Scientist: A leucine in one of the target's loops lies where the starting nanobody's CDR1, framework and CDR3 meet. The target is a DUF4429 domain-containing protein from Bacillota, and numbering runs sequentially along each chain.

Target: MTKEFENIVIDPKERKFKIIDGTTGEYSLDDIDTISILNEQASFKGKSEPFLHQVLGGITFSSGAMEPQLYVGLKIKMKDGNNLALYVSKKPVNFNSDIYHHDVKEAQNIKSLLNKAA

Starting nanobody: QLQLVESGGGLVQAGGSMRLSCAASRNIGGNLVGWHRQAPGKQRELVAKIDDTETYYADSVKGRFTISRDNTKNTVYLQMNSLKVEDTAVYYCAAISNDDGREYWGQGTQVTVSS

This is the structural model for those sequences.
Amino acid sequence: MTKEFENIVIDPKERKFKIIDGTTGEYSLDDIDTISILNEQASFKGKSEPFLHQVLGGITFSSGAMEPQLYVGLKIKMKDGNNLALYVSKKPVNFNSDIYHHDVKEAQNIKSLLNKAA
Amino acid sequence: QLQLVESGGGLVQAGGSMRLSCAASRNIGGNLVGWHRQAPGKQRELVAKIDDTETYYADSVKGRFTISRDNTKNTVYLQMNSLKVEDTAVYYCAAISNDDGREYWGQGTQVTVSS
Repeated sequence: MTKEFENIVIDPKERKFKIIDGTTGEYSLDDIDTISILNEQASFKGKSEPFLHQVLGGITFSSGAMEPQLYVGLKIKMKDGNNLALYVSKKPVNFNSDIYHHDVKEAQNIKSLLNKAA
Repeated sequence: QLQLVESGGGLVQAGGSMRLSCAASRNIGGNLVGWHRQAPGKQRELVAKIDDTETYYADSVKGRFTISRDNTKNTVYLQMNSLKVEDTAVYYCAAISNDDGREYWGQGTQVTVSS
């Protein structure tokens, strides 16, 4: 049964998934190797390799700066070694906020659906 | 889930060196792992972090501390050189689990730098 989210469409019958926010494109469910839930510091989205700059909780480096905002997402490692990015957060979110936790739960749900379909 | 256990803390003279270990209950290669510290009366601060390809350090420890990873032992290290009294703190290991996207913390290990 096709599962449609704002950021991904999962079609188990056709054995495909389509990434809408991230590494845009259509891919085979049979090519998925592993799926990781991670984040991306918001200032780096689109400026470096996806998920290279993750936020870890606590006070940021130097000067007592506030924690940077982030996007929650999935890194989908394919059997050929390619890594795909799927962003779950629609906007930058604060670490440990209610929206952050919602996005983590949604990432867990999408990961579960991809694993079941694969 | 993911368990983290710090070790290697203790008493050390200023100018000395110490290596902290963060042993994980499973392989955490590719996971974001960091060392935080909290001195008495101060907020917990991020000291160093390592992910798949990069390392990051607080300005106060650059050039003195090195974070590294040994995936064969499921362990992340913090090598601390040229220690100062100001480095006295409880040091915590934390990681974001790639499995569930949640943050996990160790119990902490005390580092005391004497003059």

What surrounds that leucine?

Colleague: Target L56 touches binder L32, H36 and I96. Elsewhere, binder N98 pairs backbones with I37 in a target strand, and the next CDR3 residues reach a target helix. All structures and outcomes here are predictions, with no measurements behind them.

Scientist: What happens with the binder mutation D100L?

Colleague: The design is far less likely to bind, by the model. This CDR3 aspartate's backbone hydrogen-bonds to target Q108. With leucine, no reliable pose emerges, so contacts cannot explain the loss.

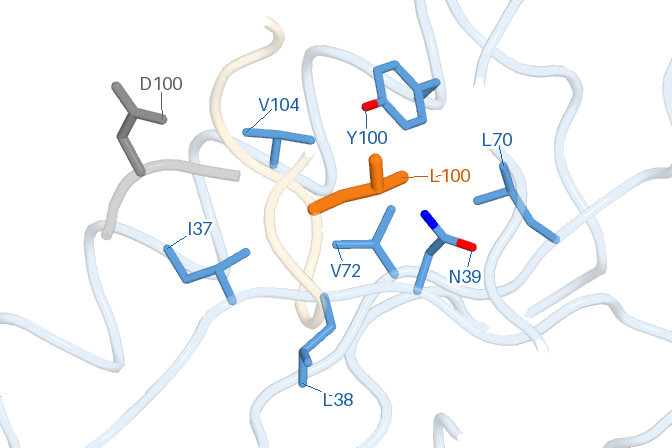
D100L is laid onto the earlier pose near target I37, Y100 and V104, with the old side chain gray, the new orange and the target blue. Only one of the repeated predictions is pictured each time, with dashes for its possible hydrogen bonds; the description keeps to bonds found in a majority of the models.

Scientist: And E103P, also in CDR3?

Colleague: The model finds binding more likely, making this the baseline. Proline gives up glutamate's hydrogen bond to the target's G57 backbone but stays against target F95, which binder I96 now reaches too. A nonpolar ring may suit that aromatic neighbour better.

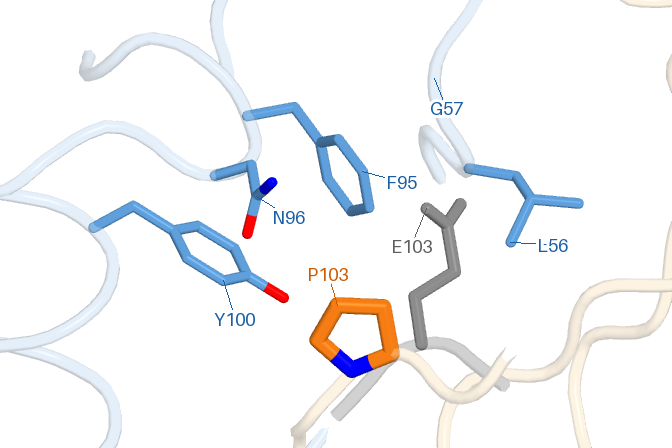
E103P is shown with target L56, G57 and F95.

Scientist: What about D51L+Y56D+S97D?

Colleague: Predicted binding becomes far more likely, and all three mutations join the baseline. In CDR2, L51 rests against target L52 and Q54, which aspartate only grazed, and binder D56 gains contact with target F61. Binder position 97 still just brushes target I37. Leucine plausibly fits beside another leucine better than a charge does, but no mutation is isolated.

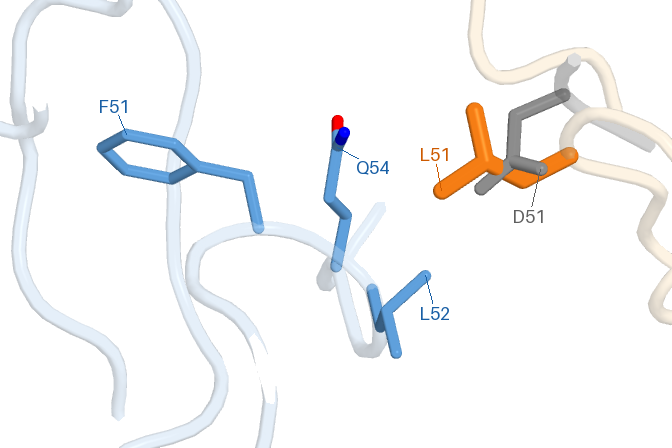
D51L appears beside target F51, L52 and Q54.

Scientist: How does N98E+G101L+R102K fare?

Colleague: It is far less likely to bind, by the model. Binder E98 adds a hydrogen bond to target S36, and binder L101 nestles among target I37, L38, V72, Y100 and V104, while binder K102 finds no steady partner. Some contacts with the target loop at V55, L56 and I59 disappear, perhaps outweighing those gains.

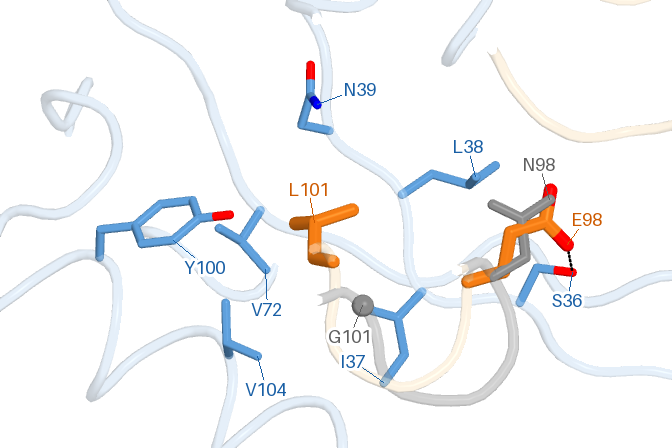
N98E+G101L is drawn with target S36, I37, L38 and Y100.

Scientist: And A58T+A95R+N98P?

Colleague: Modelled binding is much less likely. Binder T58 loses alanine's contact with target F61, and binder R95 engages nothing steadily. Proline retains the backbone pairing with target I37, but the pose shifts and binder H36 leaves target L56.

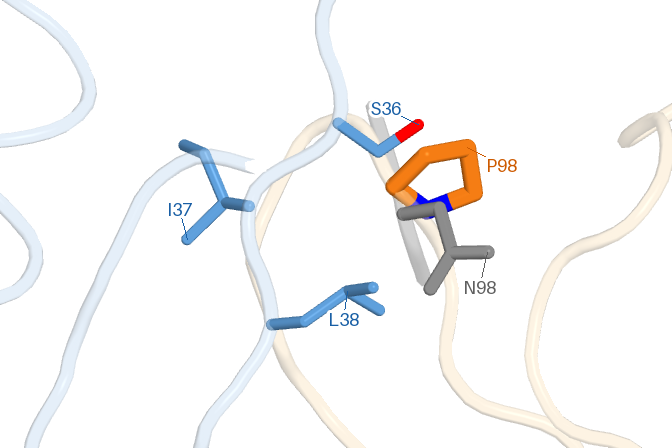
N98P is shown alongside target S36, I37 and L38.

Scientist: What does G101M do alone?

Colleague: It makes binding far less likely in the model. Methionine keeps glycine's backbone hydrogen bond to target Y100 and adds packing against that residue, I37 and V104. Yet the binder shifts, losing contacts with target Q54, V55 and F61. CDR3 may need glycine's small size or flexibility here.

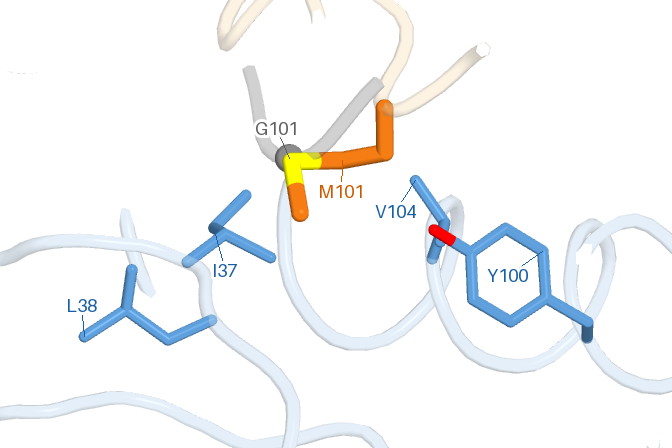
G101M appears among target I37, L38, Y100 and V104.

Scientist: What about A94Y, at the base of CDR3?

Colleague: That design is less likely to bind, by the model. Tyrosine keeps alanine's contact with target L56 and adds target F95, while binder Q43 loses target I59. The ring may be too bulky, though the contacts leave that unsettled.

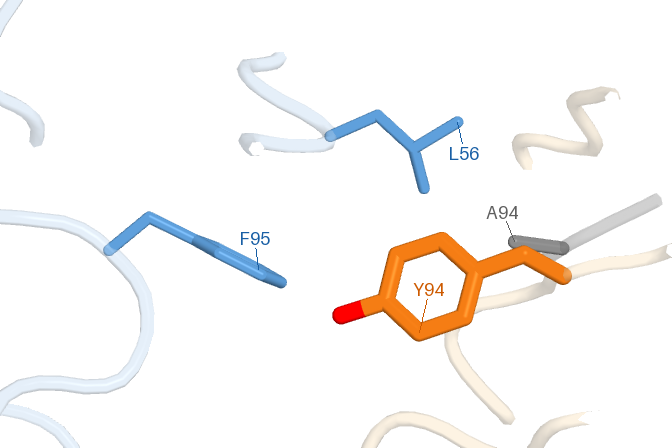
A94Y is drawn with target L56 and F95.

Scientist: And the step L32K+D99V+P103Q?

Colleague: Binding is predicted to be far less likely. In CDR1, K32 lacks leucine's contact with target V55. Binder V99 keeps the backbone bond to target K111, and binder Q103 restores one to target G57. However, the pose moves, separating binder H36 from target L56 and binder L51 from target Q54.

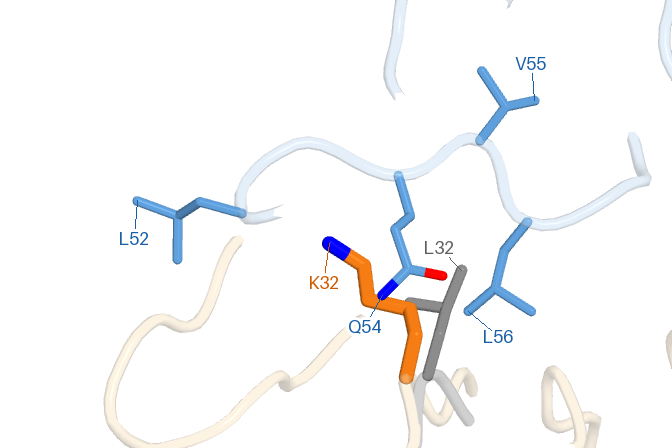
L32K is shown near target Q54, V55 and L56.

Scientist: Does Y57F change anything?

Colleague: It is about as likely to bind, by the model, so the baseline stays. Either ring at this CDR2 position only skims target F61, suggesting the hydroxyl contributes little.

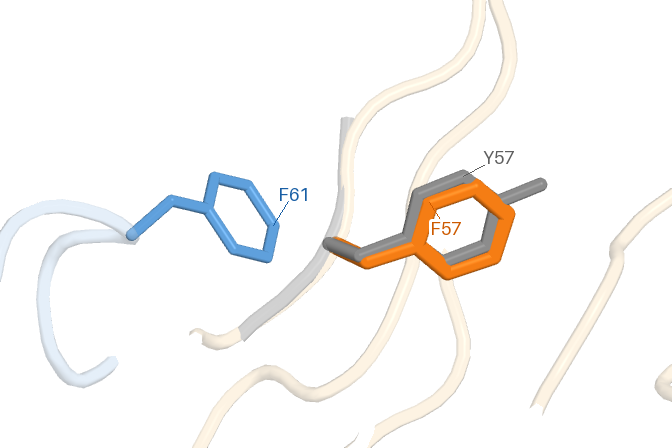
Y57F appears beside target F61.

Scientist: How about D100V+G101I?

Colleague: The model makes binding far less likely. The baseline's backbone bonds to target Q108 and Y100 here, whereas the variant has no dependable pose. Branched, nonpolar side chains may disfavor the loop shape those bonds require.

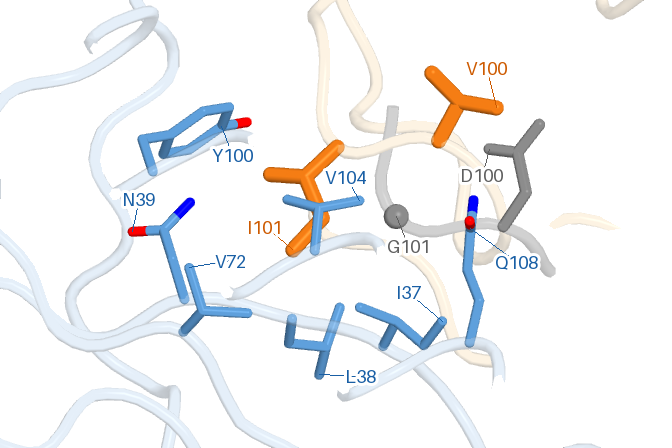
D100V+G101I is drawn with target I37, Y100, V104 and Q108.

Scientist: What follows from L32W+Y57E+G101Y?

Colleague: A design much less likely to bind, by the model. Tryptophan gains packing and a hydrogen bond with target L52, while glutamate loses a faint contact with target F61. Binder Y101 touches target I37, V104 and Q108 but lacks glycine's bond to target Y100. The pose shifts, possibly to accommodate the larger rings.

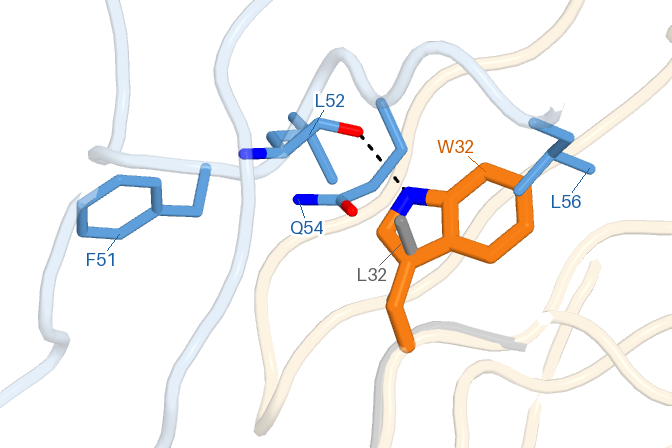
L32W is shown near target L52, Q54 and L56, with the old binder laid onto the new pose.

Scientist: And G101A+R102G?

Colleague: Predicted binding is far less likely. Alanine moves the backbone bond from target Y100 to target I37, and binder G102, like the arginine, hardly meets the helix. Contacts with target Q54 and V55 are lost. Even a methyl group may disturb binder position 101, though the new glycine could also loosen CDR3.

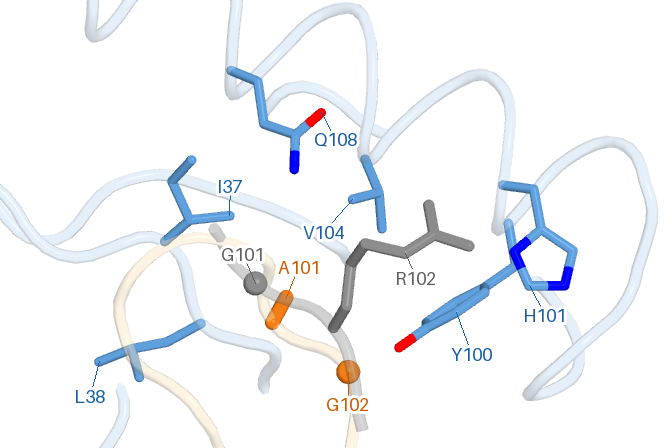
G101A+R102G appears with target I37, L38, Y100 and V104.

Scientist: What about V33Y+N98L?

Colleague: The modelled chance of binding is essentially unchanged, and neither mutation is kept. Binder position 33 still only grazes target L56. Leucine preserves asparagine's contacts with target S36 and L38 and its pairing with target I37, which needs only backbone atoms.

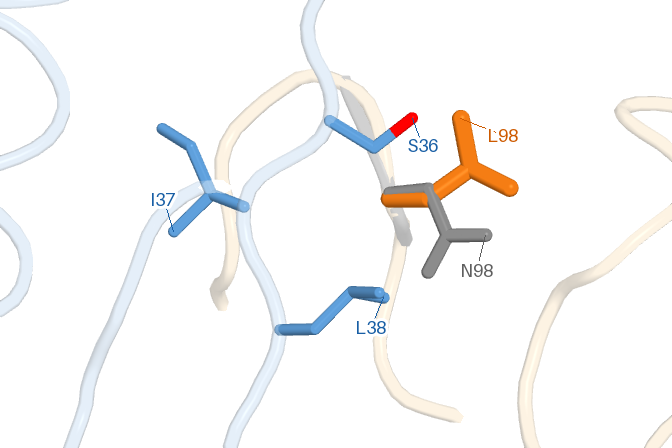
N98L is drawn beside target S36, I37 and L38.

Scientist: How does Y57F+D99N+D100K do?

Colleague: It is far less likely to bind, by the model. The aspartates' backbones bond to target K111 and Q108, but the variant cannot be placed reliably. Since Y57F alone is neutral, I suspect the CDR3 changes, which replace negative charge with positive near a target lysine.

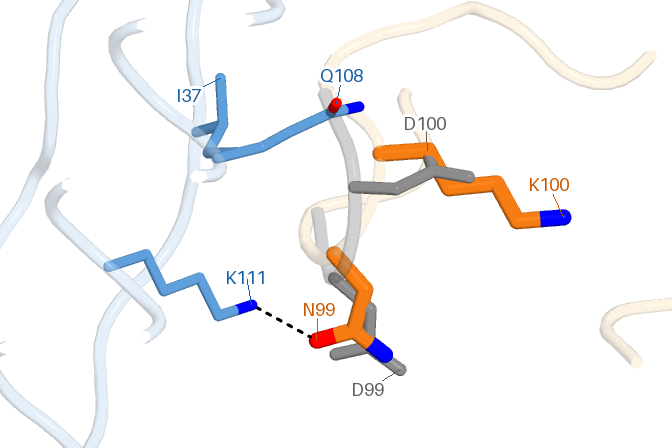
D99N+D100K is shown with target I37, Q108 and K111.

Scientist: And K49L+N98F?

Colleague: The model rates binding far less likely. In the baseline, binder K49 bonds to the target's Q54 backbone and touches target F61, while binder N98 pairs with the strand. No convincing pose remains, and either mutation could be responsible.

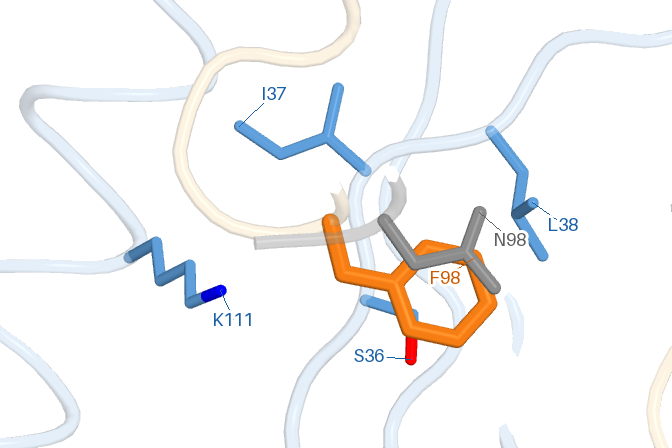
N98F appears near target S36, I37, L38 and K111.

Scientist: What does I96N+R102L give?

Colleague: A design far more likely to bind, by the model, and a new baseline. Isoleucine touched target L56 and F95; asparagine keeps the former and hydrogen-bonds to target Q54 and the target's V55 backbone. Leucine settles against target V104, which arginine merely brushed. Binder K49 loses its bond to target Q54, while framework H36 and R44 gain target I59. Both polar pairing with the loop and nonpolar contact with the helix may help, but this step cannot separate them.

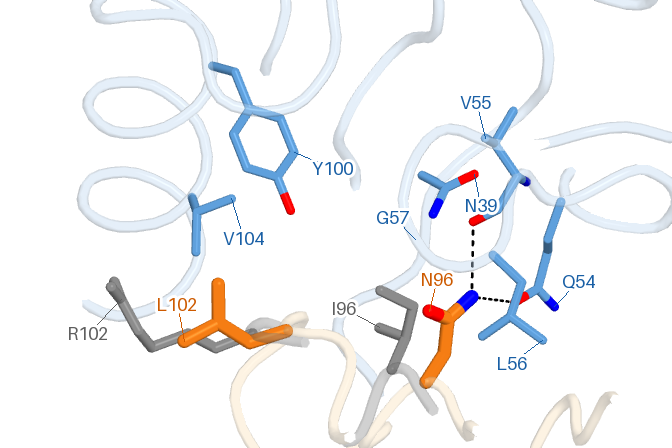
I96N+R102L is drawn with target Q54, V55, L56 and V104.

Scientist: Which design is best overall?

Colleague: The one carrying D51L+Y56D+I96N+S97D+R102L+E103P, predicted to be far more likely to bind than the start.

Final nanobody: QLQLVESGGGLVQAGGSMRLSCAASRNIGGNLVGWHRQAPGKQRELVAKILDTETDYADSVKGRFTISRDNTKNTVYLQMNSLKVEDTAVYYCAANDNDDGLPYWGQGTQVTVSS

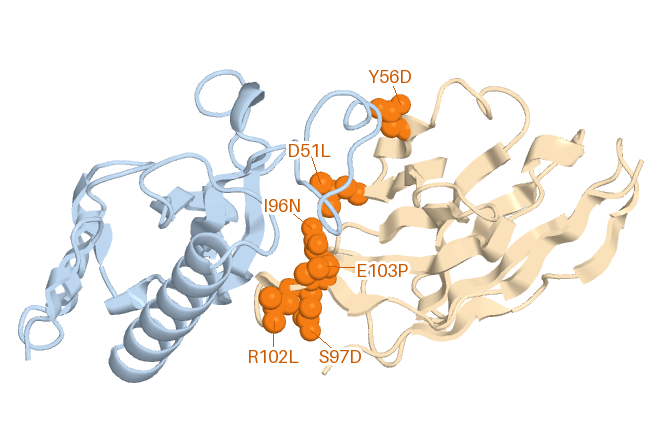
The whole final complex shows the target pale blue, the binder pale orange and the side chains changed from the start as orange spheres.

Scientist: So what does this target want from a binder?

Colleague: The predictions favor holding its loop, strand and helix together. Binder L32, H36, A94 and polar N96 surround target L56, while binder L46, K49, D56 and A58 meet target F61. Binder position 98 pairs backbones with the strand, apparently accepting asparagine or leucine. At the helix, acidic binder D99 and D100 are favored, with D99 forming a salt bridge to target K111.

They also favor proline at binder 103 against target F95, and leucines at binder 51 and 102, though those leucines, like binder D56 and N96, are supported only in combinations. Avoid replacing binder D100 with nonpolar or positive residues, giving binder G101 a side chain, or putting a large ring at binder 94. Extra local contact often comes with losses along the target loop and a lower predicted chance of binding.